# Side-chain changes in a minibinder against a DUF3658 domain-containing protein

The target is a DUF3658 domain-containing protein from Gammaproteobacteria.

Target sequence: MDDEPKFDPPLTPEQQAQASALSDSELTEIDEAILRNTDTNWRKVARVVGSTMLNLEGKHKGLPDVFYAQRIKSLVKGGLLVSQGNLNRMRQSEVKRLKIENDKTS

Starting binder, 90 residues: SEEERRERREVLIRQMYQFLKRMLLDDEEVDNPELRRLLAEMRAALMKGDIEEAKEIAEEIIEEVKEHMDDPDIPDWIKDIMEEYIEKAQ

Predicted structure:
């Protein structure tokens, strides 16, 4: 009986090549789209991924859902998101934006 | 252009299918035979290049999800994302 973890699959070589060809401005656009689809409350990574792909409206065709999950890991490493759960399993992990001080003092 | 709109529609429908497959099938956490059947039919339509059939099946999947909103294994946010995909793929 072989009960292995069900991690998100890696990018195929073709997908990795497309991801590696993205410009800095394209990566910034993608990361900003991800952040627009996060919340200051915990949100499933899978939900963030699906919403981001939709928000981009078919832009970057050929890049799979797991590419966006990889960007989310980079944003967590960079301190723009916090995470809980296993980021290698987008259905079983959550992220949130660090609460940025809004001008709510009134 | 009309060609860009058609191409965008196809990309959106194919992206929706891949996302639904990951959410509903790949980890086998969702035990709903009708959703499994509908997703298999959607895949078959996409393999034939029949984007309109795939979109119609996606609408059936939305209705099936709505019938099972009390199932904790079906993400309650998934129908909203699907409805927006369908709207944008018009």
């Amino acid at each position: 009986m072989d009960d292995e973890p069900k991690f998100d699959p890696p990018l195929t070589p073709e997908q990795q090549a497309q991801a590696s060809a993205l410009s800095d401005s394209e990566l910034t656009e993608i990361d900003e789209a991800i952040l627009r689809n996060t919340d200051t409350n915990w949100r499933k990574v899978a939900r963030v991924v699906g919403s981001t792909m939709l928000n981009l409206e078919g832009k970057h065709k050929g890049l799979p859902d797991v590419f966006y999950a990889q960007r989310i890991k980079s944003l967590v490493k960079g301190g723009l998101l916090v995470s809980q759960g296993n980021l290698n399993r987008m259905r079983q992990s959550e992220v949130k934006r660090l609460k940025i001080e809004n001008d709510k003092t009134s | 252009s009309e060609e860009e709109r058609r191409e965008r529609r196809e990309v959106l429908i194919r992206q929706m299918y891949q996302f639904l497959k990951r959410m509903l099938l790949d980890d086998e956490e969702v035990d709903n035979p009708e959703l499994r059947r509908l997703l298999a039919e959607m895949r078959a339509a996409l393999m034939k290049g029949d984007i309109e059939e795939a979109k119609e099946i996606a609408e059936e999947i939305i209705e099936e999800v709505k019938e099972h909103m009390d199932d904790p294994d079906i993400p309650d946010w998934i129908k909203d994302i699907m409805e927006e995909y369908i709207e944008k793929a018009q």

All structures are computed, and each effect on binding is judged from a modelled interface rather than measured.

Trial 1. The starting binder receives Arg22Val and Glu84Met. Arg22, in helix 1, touches target Pro9 and forms a salt bridge with target Asp65, while Glu84, in helix 4, rests on target Leu54. The variant ranks about level, so the start remains the incumbent, the best design so far. Met84 still meets target Leu54, and Val22 contacts target Met90 and Arg91. New hydrogen bonds from binder Gln18 and Tyr85 may offset the lost salt bridge.

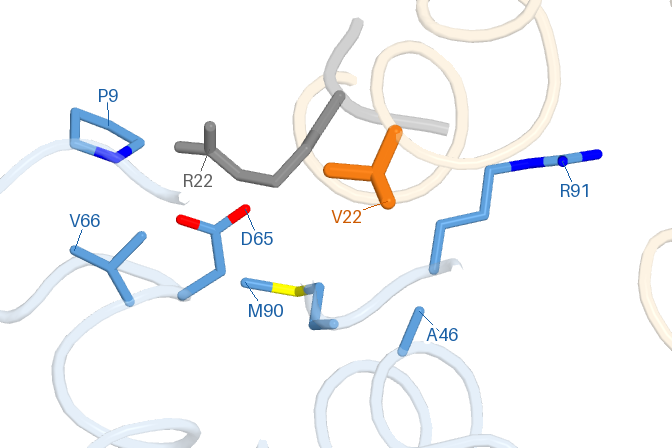
Arg22Val near target Pro9, Asp65, Met90 and Arg91, with the old side chain gray, the new one orange and target residues blue. Only one of the repeated predictions is pictured each time, with dashes for its possible hydrogen bonds; only those that persist from model to model count as bonds in the text.

Trial 2. Leu12Gln replaces a helix 1 leucine that lies against target Glu57, and Glu29Lys alters a loop residue that grazes target Gln92. The pair is predicted to weaken binding and is dropped. Gln12 hydrogen-bonds to the backbone of target Leu54, Lys29 makes no stable contact, and binder Lys88 loses its salt bridge to target Glu57. The new polar bond may be a poor substitute for leucine's packing.

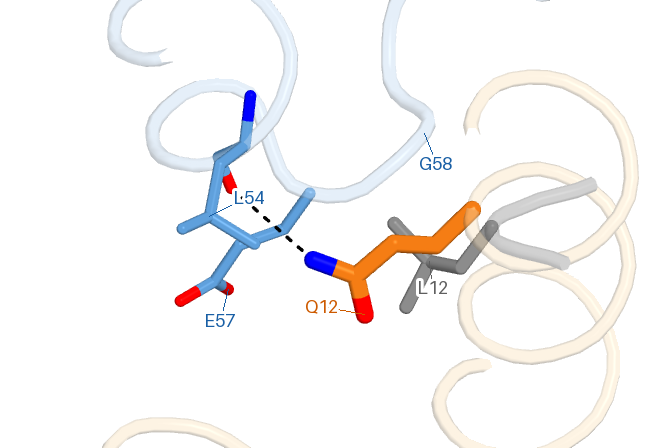
Leu12Gln beside target Leu54, Glu57 and Gly58.

Trial 3. Arg9Val and Met16Phe change two helix 1 residues with no steady hold on the target. This design ranks better and becomes the incumbent. Neither new side chain engages the target, although binder Gln18 now meets target Pro64 and Asp65. The benefit may be indirect, through the seating of helix 1, and cannot be assigned to either change.

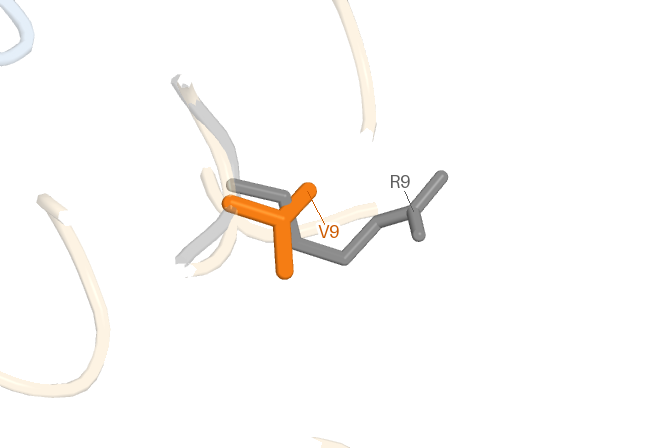
Arg9Val, with no target residue close enough to be drawn.

Trial 4. Val11Ala shortens a side chain resting on target Gly58 and Lys61, and Trp77His shrinks a helix 4 ring that covers target Lys44, Ala46 and Arg47. The variant ranks far worse and is discarded. The model cannot place it reliably on the target, plausibly because both helices give up nonpolar surface at once.

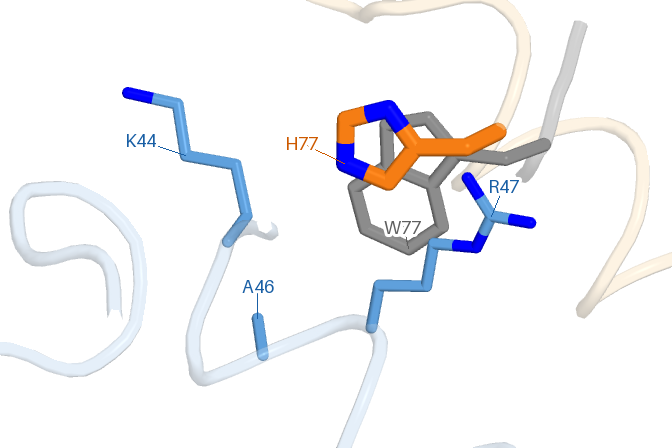
Trp77His beside target Lys44, Ala46 and Arg47.

Trial 5. Leu12Val is paired with Gln18Ala. Leu12 contacts target Glu57, while Gln18 touches target Pro64 and hydrogen-bonds to the backbone of target Asp65. Predicted binding weakens sharply, and the incumbent stands. Neither shorter residue holds a contact, and binder Ile81 leaves target Gly50. Valine may lack the reach needed at position 12, though this trial does not separate the changes.

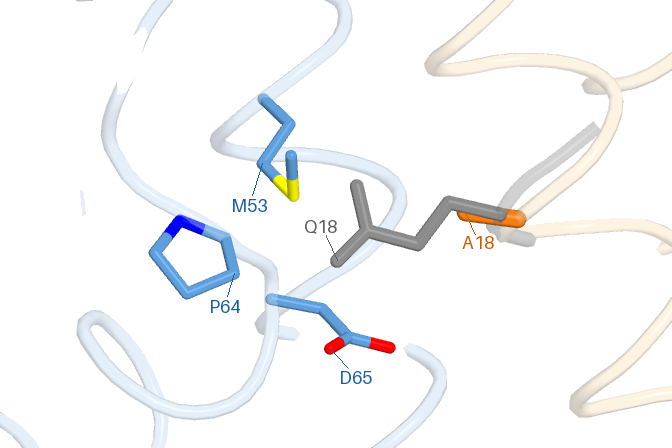
Gln18Ala near target Met53, Pro64 and Asp65.

Trial 6. Gln15Glu and Glu84Asp alter residues lying against target Met53 and Leu54, respectively. The result ranks worse and is not kept. Both contacts persist, so they do not explain the decline. One possibility is that a new charge at position 15 is costly beside a nonpolar methionine.

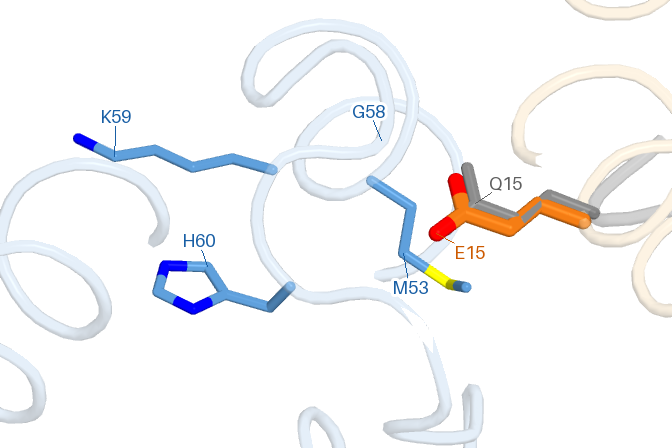
Gln15Glu near target Met53, Gly58, Lys59 and His60.

Trial 7. The changes are Val11Gln, Asp27Glu and Glu29Tyr. Val11 sits on target Gly58 and Lys61, loop residue Asp27 forms a salt bridge with target Arg91, and Glu29 has no stable partner. Together they are predicted to weaken binding and are set aside. Gln11 retains only target Lys61, Glu27 shifts to target Asp3, and Tyr29 merely brushes target Arg91. The longer side chains at 11 and 27 may fit their original sites less well.

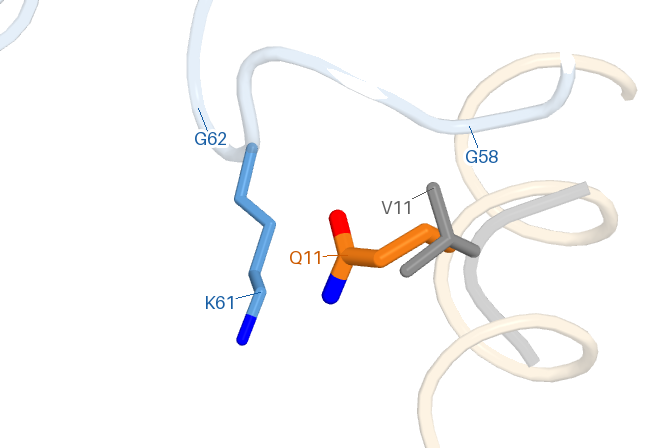
Val11Gln beside target Gly58, Lys61 and Gly62.

Trial 8. Asp27Asn removes the charge that pairs with target Arg91, and Ile81Leu reshapes a helix 4 residue on target Gly50 and Leu54. The combination is predicted to strengthen binding, and both changes carry forward. Asn27 hydrogen-bonds to target Arg91, as does the backbone of binder Asp26. Leu81 covers target Gly50 and Ser51, and binder Tyr85 bonds to that glycine's backbone. A neutral partner appears sufficient for the arginine, though either change could supply the gain.

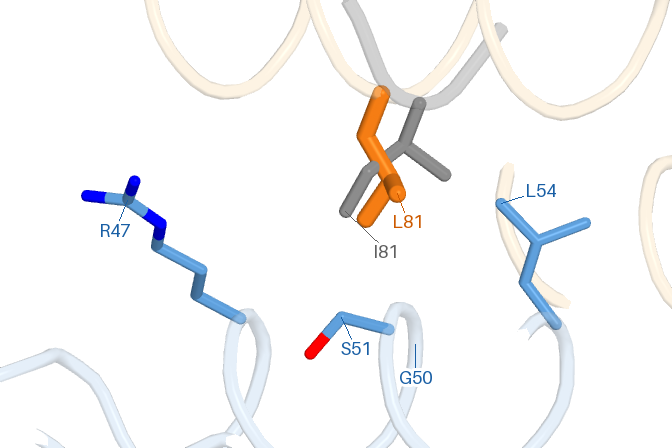
Ile81Leu beside target Arg47, Gly50, Ser51 and Leu54.

Trial 9. Gln18Gly removes the side chain that meets target Pro64 and Asp65, and Asp71Glu lengthens a loop residue with no steady target contact. The ranking is essentially unchanged, and the incumbent stays. Gly18 only grazes target Asp65, and Glu71 finds no partner. Gln18 therefore seems dispensable, which points to Leu12Val as the likelier cause in trial 5.

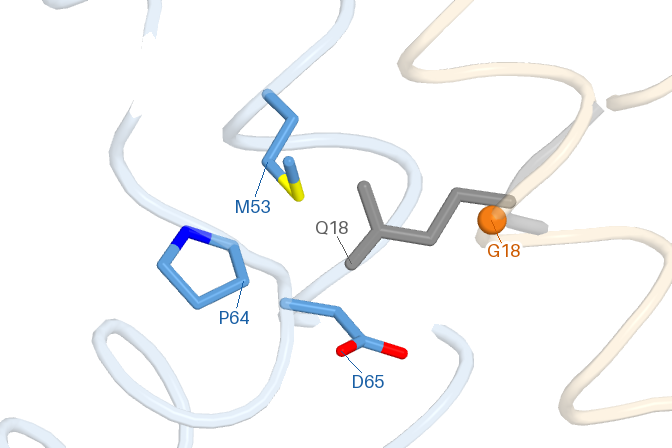
Gln18Gly near target Met53, Pro64 and Asp65.

Trial 10. Helix 1 takes Leu12Lys, Gln18Asn and Arg22Glu. Leu12 touches target Glu57, and Gln18 touches target Pro64 and Asp65. Arg22 pairs with that aspartate and also contacts target Pro9, Met90 and Arg91. The variant ranks far worse and is dropped. No dependable binding geometry emerges. Glu22 would face a like charge on target Asp65, and the loss of Leu12 may add to the cost.

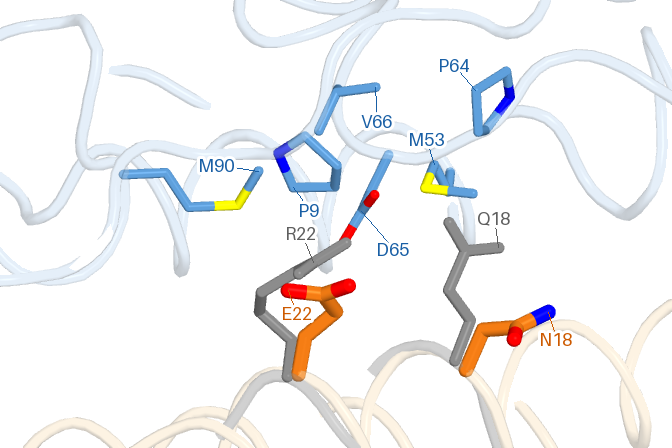
Arg22Glu and Gln18Asn, laid onto the earlier design's pose, near target Pro9, Pro64, Asp65 and Met90.

Trial 11. Leu81Phe and Tyr85Thr redistribute bulk along helix 4. Leu81 covers target Gly50 and Ser51, while Tyr85 touches target Leu54 and hydrogen-bonds to the backbone of target Gly50. Predicted binding holds about steady, so neither is adopted. Phe81 spreads over target Gly50, Met53 and Leu54, whereas Thr85 scarcely reaches the leucine. The larger ring may make up for the smaller neighbour.

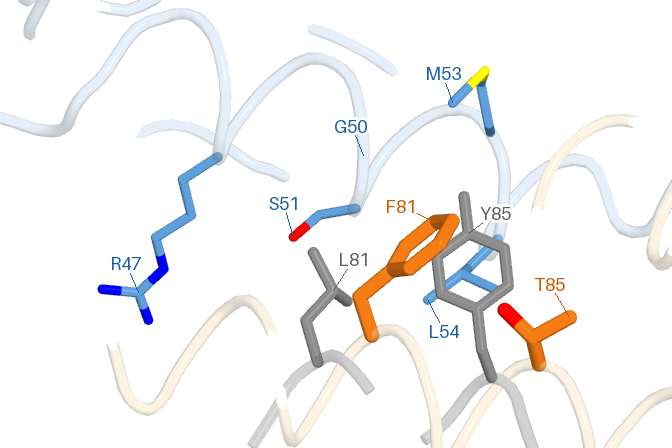
Leu81Phe and Tyr85Thr against target Gly50, Ser51, Met53 and Leu54.

Trial 12. Leu12Gln is combined with Asp26Asn. Leu12 rests on target Glu57, and the Asp26 backbone hydrogen-bonds to target Arg91. A large weakening of binding is predicted, and the incumbent is retained. Gln12 again bonds to the backbone of target Leu54. Asn26 makes only marginal contact with target Arg91, and binder Asn27 loses its bond to that residue. The shared change with trial 2 implicates position 12, with the loosened hold on the arginine possibly deepening the loss.

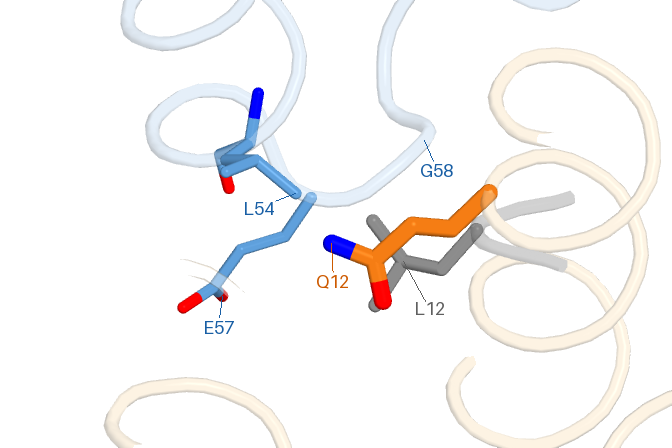
Leu12Gln beside target Leu54, Glu57 and Gly58.

Trial 13. Arg8Tyr alters a residue touching target Glu57, and Arg22Ser shortens the side chain that contacts target Pro9, Asp65 and Met90. This pair ranks far worse and is not kept. Tyr8 still meets target Glu57, but binder Leu12 no longer does. Ser22 retains only a backbone bond to target Arg91. Since Val22 was tolerated without the salt bridge, lost packing at 22 or 12 may matter more than lost charge.

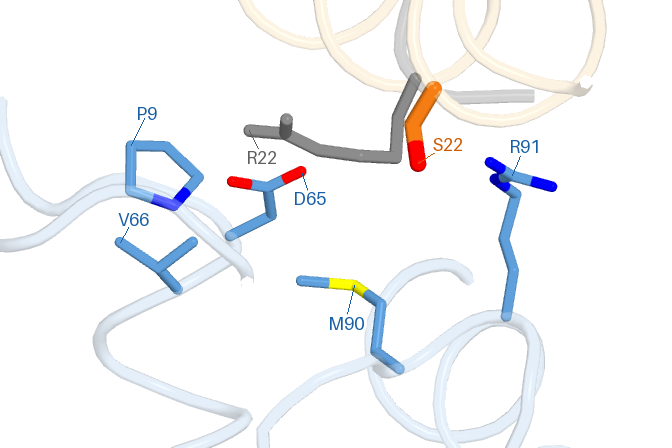
Arg22Ser near target Pro9, Asp65, Met90 and Arg91.

Trial 14. Val11Thr, Met69Ala and Tyr85Leu are made together. Val11 sits on target Gly58 and Lys61, loop residue Met69 has no steady target contact, and Tyr85 engages target Gly50 and Leu54. The design ranks better, and all three enter the incumbent. Thr11, branched like valine, keeps both contacts, Ala69 makes none, and Leu85 stays on target Leu54. Binder Phe16 now reaches target Gly50 and Leu54, and Gln15 bonds to the backbone of target His60. Removing the tyrosine may make room for Phe16, although no change is isolated.

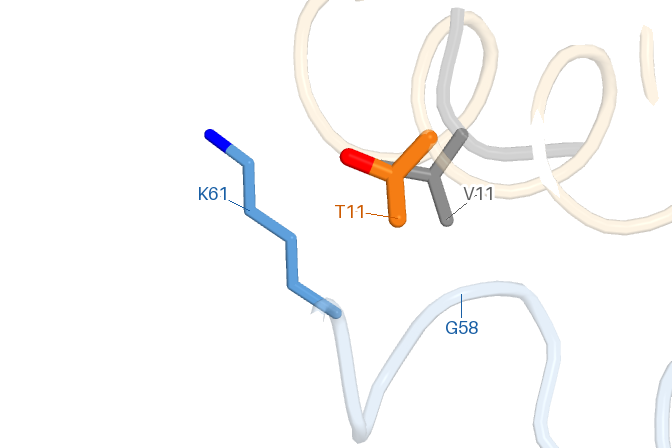
Val11Thr beside target Gly58 and Lys61.

Trial 15. Gln15Leu, Arg22Asn and Lys88Glu alter three polar contacts. Gln15 hydrogen-bonds to the backbone of target His60 and Lys61, while Arg22 and Lys88 form salt bridges with target Asp65 and Glu57, respectively. The set is predicted to weaken binding greatly and is discarded. Its placement on the target is uncertain. Leucine's side chain cannot hydrogen-bond, asparagine lacks arginine's reach, and Glu88 would face another acid, so all three may contribute.

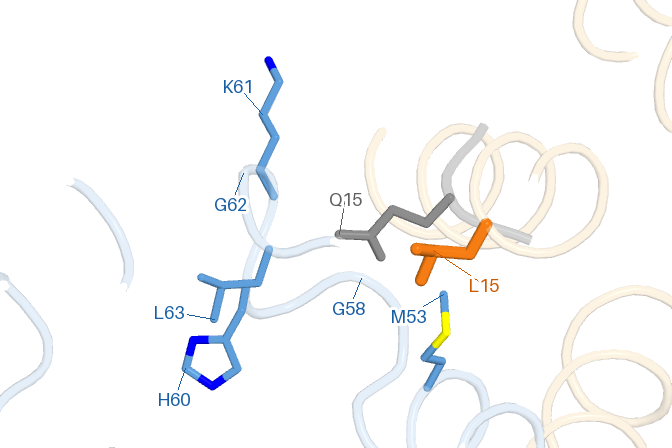
Gln15Leu, laid onto the earlier design's pose, near target Met53, His60 and Lys61.

Trial 16. Gln18Gly accompanies Leu81Ile. Gln18 now only skims target Asp65, and Leu81 covers target Gly50, Ser51 and Leu54. The variant ranks on a par with the incumbent, which remains. Gly18 is similarly peripheral, Ile81 keeps target Gly50 and Leu54, and binder Phe16 adds target Met53. Position 81 appears to accept several hydrophobic shapes.

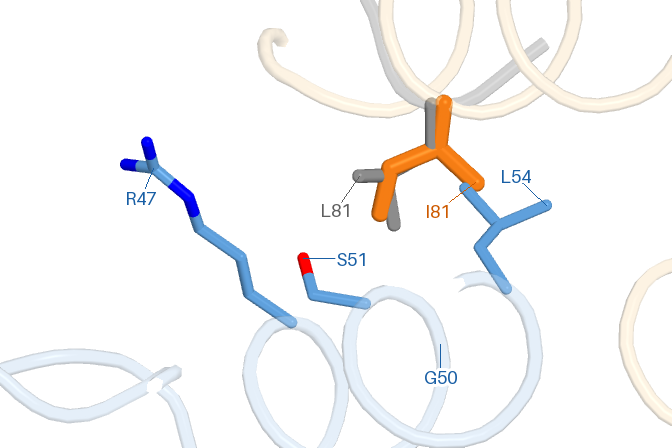
Leu81Ile beside target Arg47, Gly50, Ser51 and Leu54.

Trial 17. Phe16Tyr, Glu84Leu and Lys88Pro change three residues that touch target Leu54. Phe16 also covers target Gly50, and Lys88 pairs with target Glu57. The result ranks far worse and is dropped. Tyr16 adds a bond to the backbone of target Gly50 and Leu84 adds target Ser51, but Pro88 holds no contact, and binder Phe19 leaves target Ala46 and Val49. Proline removes the salt bridge and may distort the end of helix 4, perhaps outweighing the added contacts.

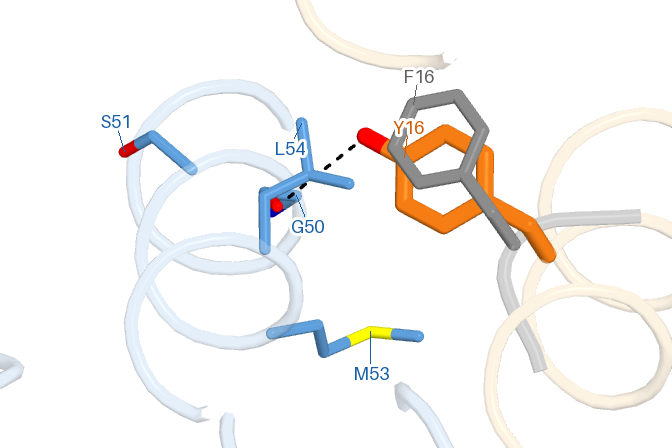
Phe16Tyr against target Gly50, Ser51, Met53 and Leu54.

Trial 18. Leu12Val and Leu85Tyr replace two leucines resting on target Leu54, the first of which also meets target Glu57. Binding is predicted to weaken markedly, and neither change is kept. Val12 loses its contacts, as in trial 5. Tyr85 regains its bond to the backbone of target Gly50, while binder Phe16 leaves target Gly50 and Leu54. This is consistent with valine being too short and with the two rings competing for one patch.

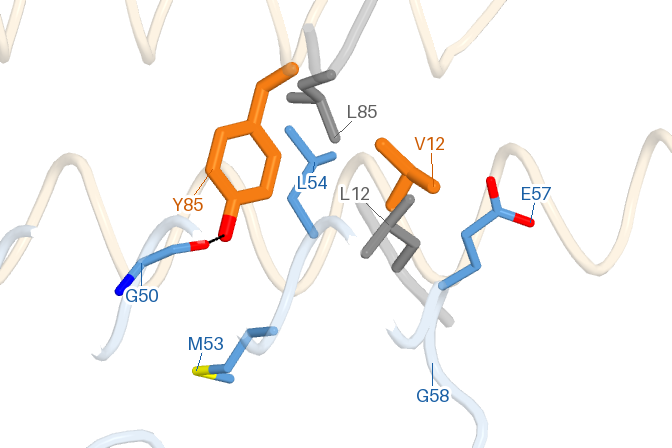
Leu12Val and Leu85Tyr near target Gly50, Leu54 and Glu57.

Trial 19. Helix 1 receives Phe16Leu, Arg22Lys and Met23Glu. Phe16 covers target Gly50 and Leu54, Arg22 contacts target Pro9, Asp65 and Met90, and Met23 lies against target Ala46, Met90 and Arg91. The variant ranks far worse, leaving the incumbent in place. The model finds no convincing arrangement for the complex. Burying an acid at position 23 is a plausible cause, but the other changes may share responsibility.

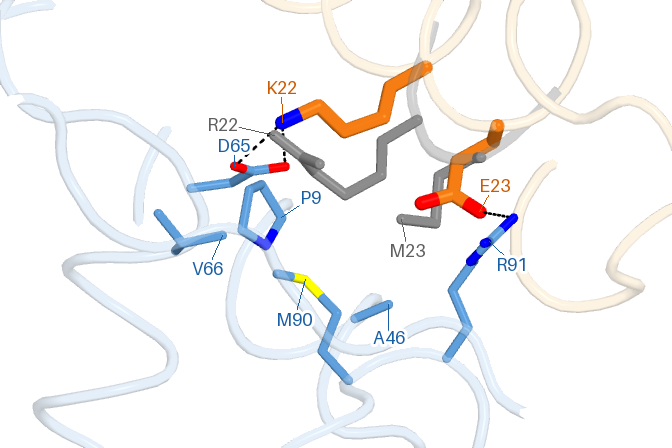
Arg22Lys and Met23Glu, laid onto the earlier design's pose, near target Ala46, Asp65, Met90 and Arg91.

The best design overall comes from trial 14. It carries Arg9Val, Val11Thr, Met16Phe, Asp27Asn, Met69Ala, Ile81Leu and Tyr85Leu, ranks far better than the start and has a confidently predicted interface.

Final binder: SEEERRERVETLIRQFYQFLKRMLLDNEEVDNPELRRLLAEMRAALMKGDIEEAKEIAEEIIEEVKEHADDPDIPDWIKDLMEELIEKAQ

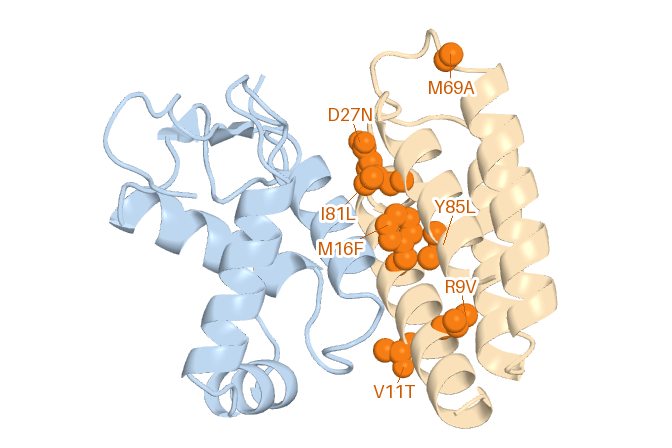
The final complex, with the target pale blue, the binder pale orange and side chains that differ from the start as orange spheres.

The predictions favor hydrophobic cover from binder helices 1 and 4 over the target helix running from Ala46 to Leu54. Binder Leu12, Phe16, Phe19, Met23, Trp77, Leu81 and Leu85 provide it. Every variant that replaces Leu12 ranks worse, while position 81 tolerates isoleucine or, alongside Thr85, phenylalanine. Position 11 suits a compact branched residue, threonine or valine, against target Gly58 and Lys61.

Around this patch, the predictions favor neutral hydrogen-bonding residues, Gln15 for the target's His60 and Lys61 backbone and Asn27 for target Arg91, with basic Arg22 and Lys88 facing target Asp65 and Glu57. Gln18 appears dispensable. Although changes were tested only in combination, the results argue against acids at binder positions 15, 22, 23 and 88, short polar residues at 22, proline at 88, shrinking residues 11 and 77 together, and trading nonpolar packing for an extra hydrogen bond.